Mutating a nanobody against a HigA family antitoxin

The target is the HigA family addiction module antitoxin from Asticcacaulis currens: MERDSAPPIAIAIPGEILLEEFLKPMNIAVEALADQIGHDQCLIDGFIKGQHRLEPDVLISIDRALGLSDGYWSNVQAQHDNHMAKTRSE

The starting nanobody, numbered sequentially along its chain: QVQLQESGGGLVQPGGSLRLSCAASGDLSGVTIMGWYRQAPGHQRELVAVKLSEDSTIYTESVKGRFTISRDNARKMVYLQMNSLKPEDTAVYYCNAAIFRISGPYVRSDSYWGQGTQVTVSS

All structures and binding outcomes here are computed predictions, and none comes from an experiment.

The first mutant, I102→T + V107→A in CDR3, is expected to hurt binding. In the starting baseline, I102 rests against target Y72, and V107 against target E21 and F22. Both mutations remove nonpolar surface, a plausible cost, but the mutant cannot be placed reliably on the target and neither can be blamed alone.

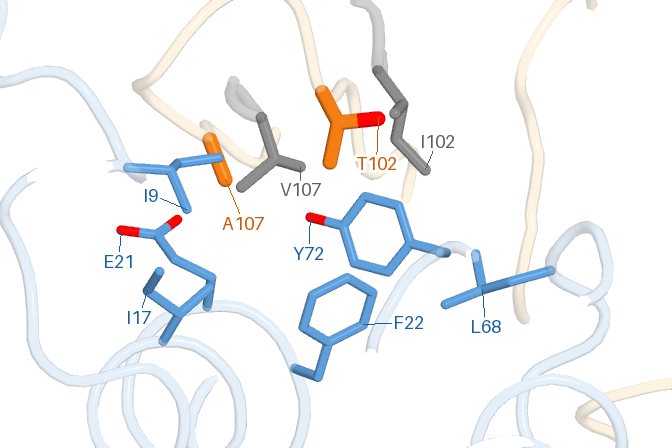
I102→T + V107→A overlaid on the baseline pose near target E21, F22 and Y72, with old side chains gray, new ones orange and target residues blue. Only one of the repeated predictions is pictured each time, with dashes for its possible hydrogen bonds; the discussion ignores those that don't recur across predictions.

L52→I in CDR2 reduces predicted binding. The leucine sits against target M26, A65 and L66, while the isoleucine version has no dependable docking arrangement. The two are the same size, so branching closer to the backbone may be a poor fit here.

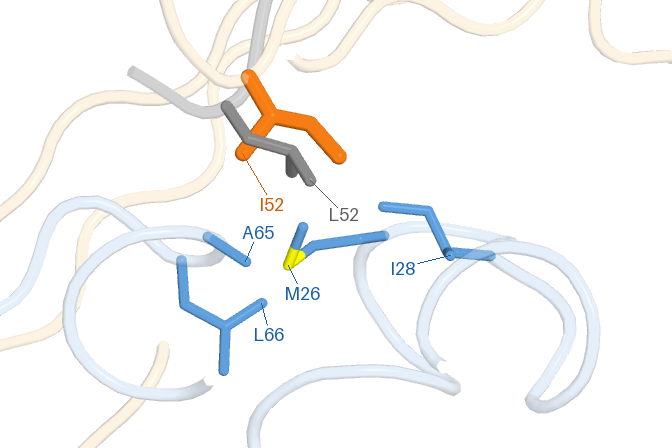
L52→I with target M26, I28, A65 and L66.

A98→F in CDR3 greatly improves predicted binding. Alanine only grazes target M26, whereas the ring lies against both P25 and M26. Covering that nonpolar surface apparently outweighs losing the hydrogen bond from binder S109 to target E21. This mutant becomes the baseline.

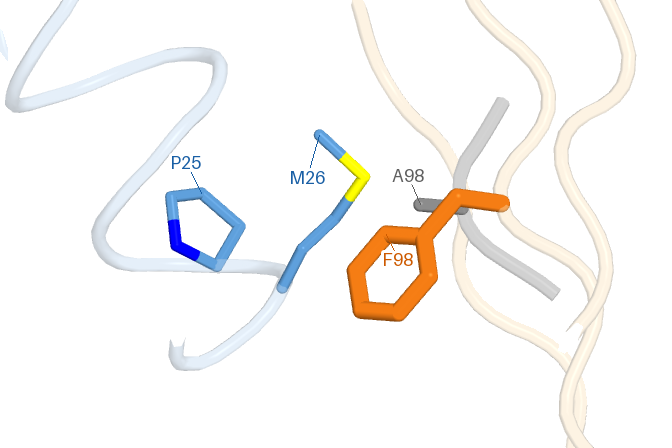
A98→F with target P25 and M26.

L52→R + D55→Y in CDR2 is predicted to be strongly deleterious, and its pose is uncertain. Baseline L52 touches target M26, I28 and L66, while D55 just brushes target Q36. A charge among those greasy side chains is the likelier problem, though the tyrosine may contribute.

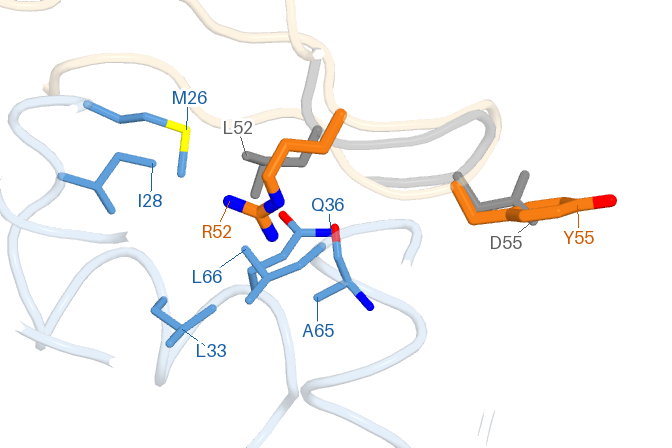
L52→R + D55→Y overlaid on the baseline pose near target M26, I28, Q36 and L66.

With I33→F + F100→L, predicted binding is reduced. In CDR1, F33 keeps the contact with target M26 and adds L66; in CDR3, L100 keeps target F22 but gives up M26. Contacts form around target N27 and E21, while binder V31, S53 and S56 lose contacts with target L68, R64 and Q36, respectively. The larger ring may be nudging the binder out of position.

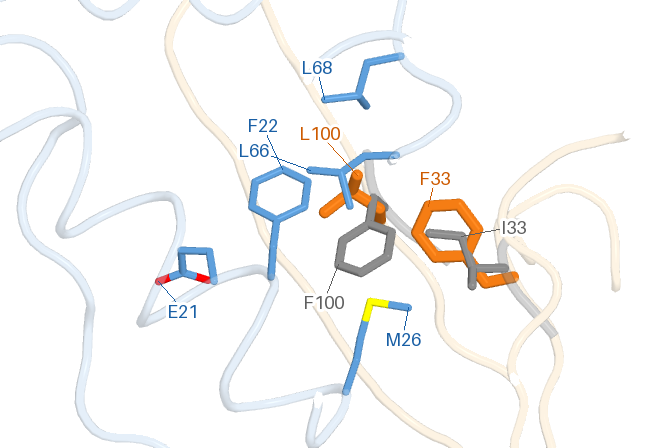
I33→F + F100→L with target F22, M26 and L66.

T57→S + R108→Q leaves predicted binding essentially unchanged, and the baseline stays. Either residue at CDR2 position 57 only skims target Q36, and neither at CDR3 position 108 makes a lasting contact, so there is probably little to lose.

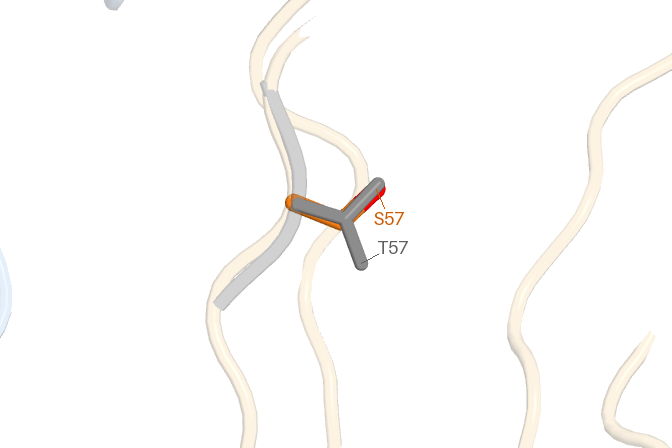
T57→S, with no target residue near enough to draw.

F100→K + R108→Q is predicted to be neutral and is not kept. Lysine gives up the ring's contact with target M26, but still lies against F22 and hydrogen bonds to the target's E21 backbone. Position 108 stays uninvolved. This suggests position 100 does not need an aromatic ring.

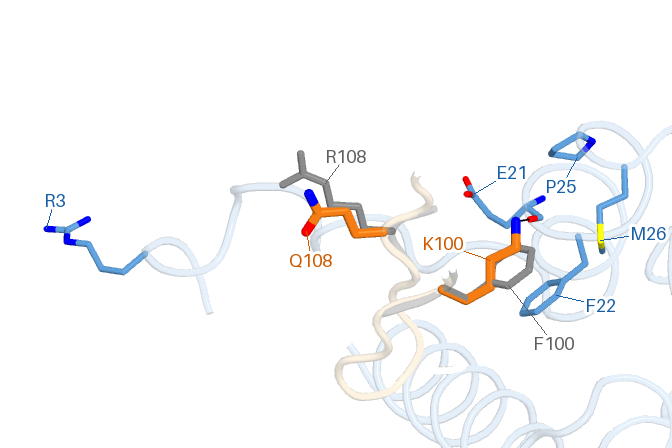
F100→K + R108→Q with target E21, F22 and M26.

S53→R in CDR2 is expected to hurt badly. Arginine retains serine's hydrogen bond to the backbone of target R64 and adds contact with R64 and G67, but it brings two positive charges together. Binder L52, S56 and P105 also lose contacts. Repulsion, perhaps with crowding, is the likely explanation.

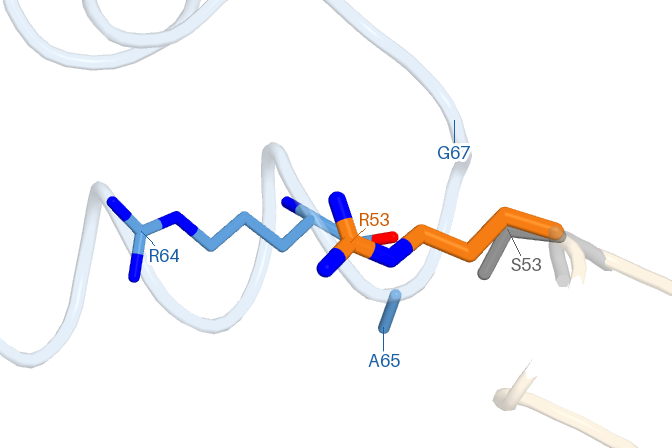
S53→R with target R64, A65 and G67.

For F100→I, predicted binding is about the same, so the baseline stands. Isoleucine holds on to target F22 and lets go of M26. Binder S109 gains a hydrogen bond to the target's E21 backbone, while binder P105 leaves target Q79. Again the ring looks dispensable.

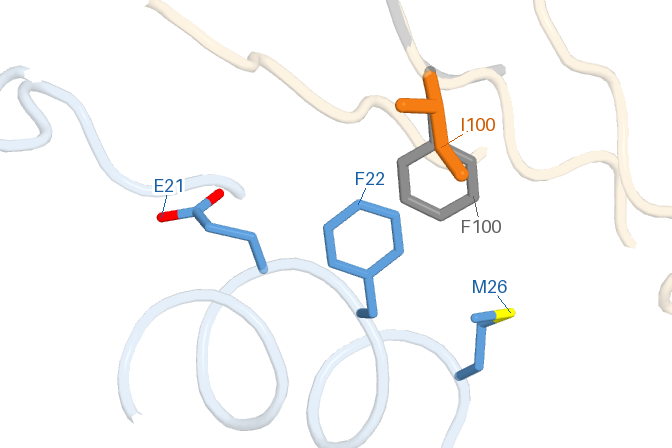
F100→I with target E21, F22 and M26.

V31→R + F100→A is predicted to be beneficial. In CDR1, valine only touched target L68; arginine keeps that, adds G67 and hydrogen bonds to the backbone of target L66 and G67. Its long stem and donor tip suit a mix of nonpolar surface and backbone carbonyls. A100 keeps target F22 but not M26, binder F98 now reaches F22 too, and binder S109 bonds to the side chain and backbone of target E21. The credit cannot be divided, and both mutations enter the baseline.

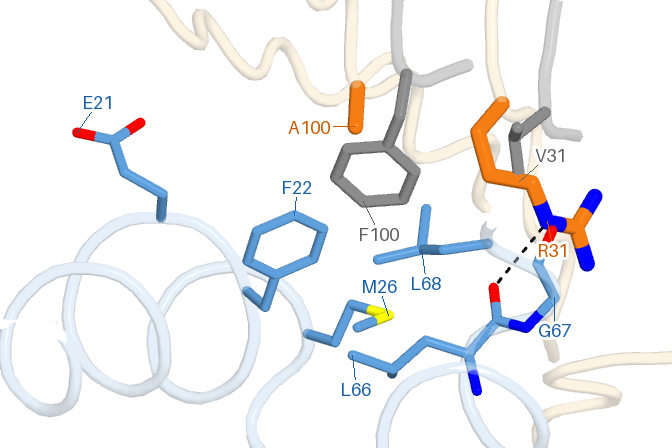
V31→R + F100→A with target F22, M26, L66, G67 and L68.

R108→K + S109→R in CDR3 lowers predicted binding. In this baseline R108 forms a salt bridge with target E2, which lysine does not maintain. R109 makes its own salt bridge with target E21 and touches P25, but replaces serine's hydrogen bonds to E21. Pairing opposite charges apparently does not repay those losses.

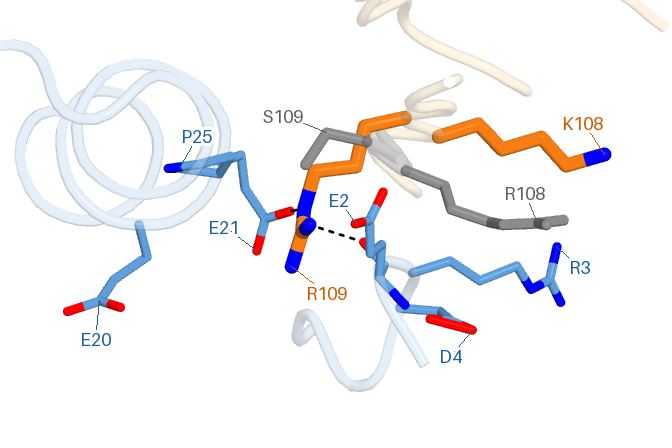
R108→K + S109→R with target E2, E21 and P25.

I33→N is predicted to be highly deleterious. Isoleucine sits against target M26, while asparagine makes only glancing contact with M26 and L66. Binder R31 and S53 also lose hydrogen bonds to the target backbone. A polar amide is probably a poor partner for methionine.

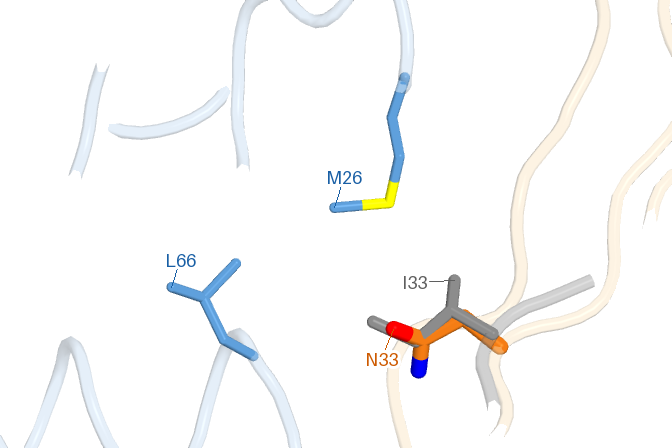
I33→N with target M26 and L66.

L52→F + Y106→L is expected to hurt. F52 adds target I28 and A65 to leucine's M26 and L66, but binder V50 loses target I28 and binder S53 loses its bond to the target's R64 backbone, as if the ring displaces its neighbors. In CDR3, Y106 lay against target P7 and P8, whereas leucine hardly reaches target A6. Either change could be responsible.

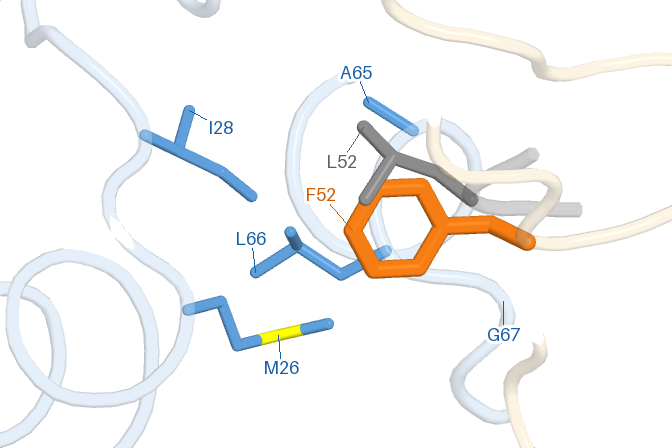
L52→F with target M26, I28, A65 and L66.

The reversion F98→A sharply reduces predicted binding. Alanine still touches target P25 and M26 but cannot reach F22, and binder Y37 loses its nonpolar contact with M26. Binder S109 gains contacts with target E21 and P25 without rescuing the result. The ring's benefit has now been isolated in both directions.

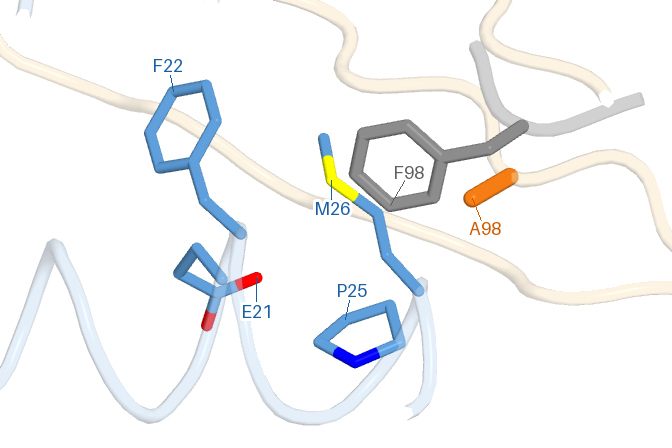
F98→A with target F22, P25 and M26.

V50→F + I102→E is expected to hurt severely, and no trustworthy pose emerges. In the baseline, CDR2's V50 meets target I28, and I102 meets target Y72. Extra bulk at the first site or a charge at the second could spoil these nonpolar contacts.

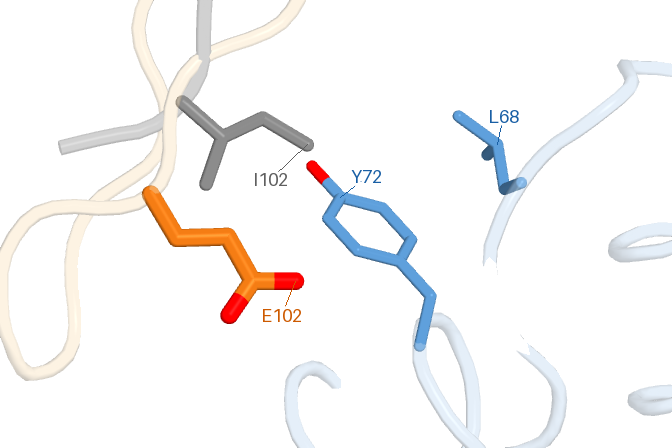
I102→E with target L68 and Y72.

With I102→Y + S103→Y in CDR3, predicted binding is much reduced. Y102 still contacts target Y72, and position 103 has no stable partner before or after. Binder S53 loses its bond to the target's A65 backbone, but the contacts do not really explain so large a drop.

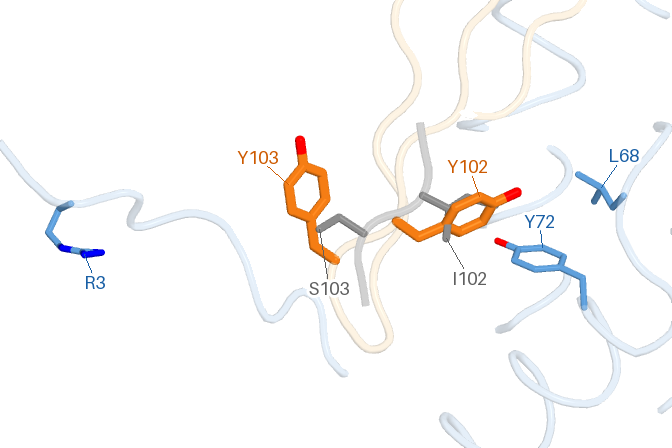
I102→Y + S103→Y with target R3, L68 and Y72.

L52→Y is predicted to be very deleterious, leaving the binder's placement unresolved. Tyrosine brings bulk and a hydroxyl to where leucine meets target M26 and L66. Together with the other replacements here, this suggests a site sensitive to shape as well as polarity.

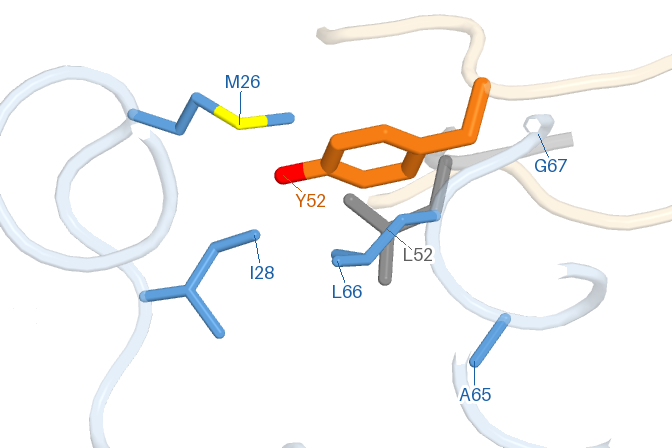
L52→Y with target M26, I28, A65 and L66.

Y106→T + S109→I cuts predicted binding substantially. Threonine loses tyrosine's contact with target P7 and P8. Isoleucine lies against target E21 and F22, but has no hydroxyl to reproduce serine's hydrogen bonds to E21. Binder R31 and S53 lose bonds to the target backbone as well, so the cost may be spread across the interface.

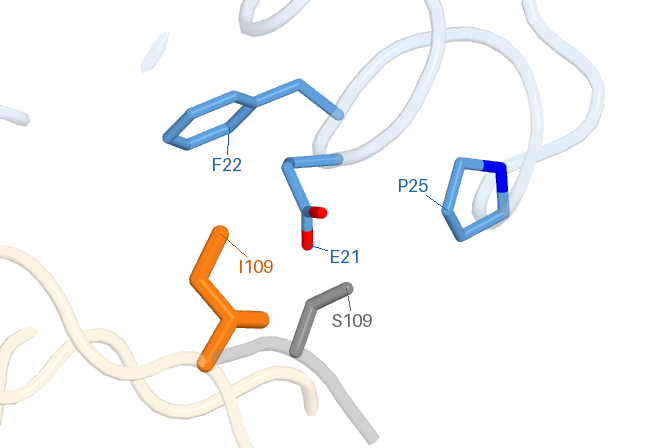
S109→I with target E21, F22 and P25.

S56→A + P105→V improves predicted binding. In CDR2, A56 stays against target Q36 and A65 but forfeits serine's hydrogen bonds to them, while the backbone of binder D55 picks up Q36. In CDR3, proline touched target I9; valine instead lies against target N75, V76 and Q79 and makes a backbone hydrogen bond to Y72. Binder I102 also gains target L68, though Y106 loses target P8. Replacing the rigid proline may let the loop settle against this helix, but neither mutation is tested alone. Both are kept.

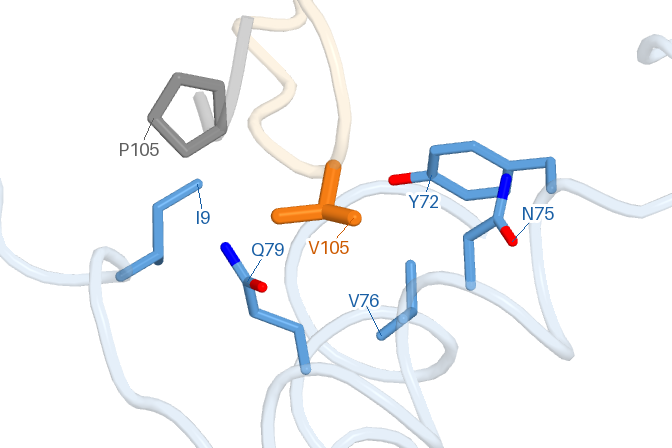
P105→V with target I9, Y72, N75, V76 and Q79.

That last mutant is the best overall. It carries V31→R + S56→A + A98→F + F100→A + P105→V, with a confidently modelled interface and predicted binding far better than at the start.

Its sequence is: QVQLQESGGGLVQPGGSLRLSCAASGDLSGRTIMGWYRQAPGHQRELVAVKLSEDATIYTESVKGRFTISRDNARKMVYLQMNSLKPEDTAVYYCNAFIARISGVYVRSDSYWGQGTQVTVSS

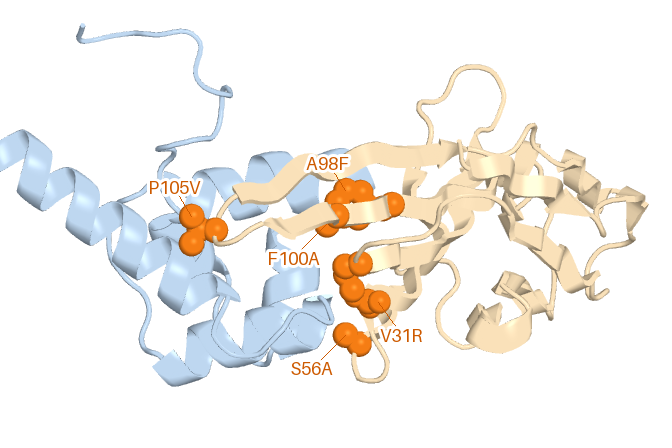
The final complex, with the target pale blue, the binder pale orange and side chains that differ from the start as orange spheres.

For this target, the predictions favor nonpolar cover over F22, P25, M26 and I28. The clearest preference is phenylalanine at binder position 98, with leucine at 52 and isoleucine at 33. Binder V50, I58 and framework Y37 complete that patch, with Y37 also bonding to the target's M26 backbone. Position 100 tolerates varied side chains, including a small one.

Around that core, the favored designs use R31 and S53 to hydrogen bond to the target backbone from R64 to G67, and a small residue at 56 beside target Q36. In CDR3 they place S109 and V107 against target E21, and I102 and V105 against the helix bearing Y72. These CDR3 preferences, like those at 31 and 56, come from paired mutations and are less certain.

The predictions argue against arginine at binder position 53 next to target R64, a polar residue at 33, and bulky, charged or beta-branched replacements at 52. They also caution against counting on an extra contact or salt bridge when it comes at the expense of existing hydrogen bonds.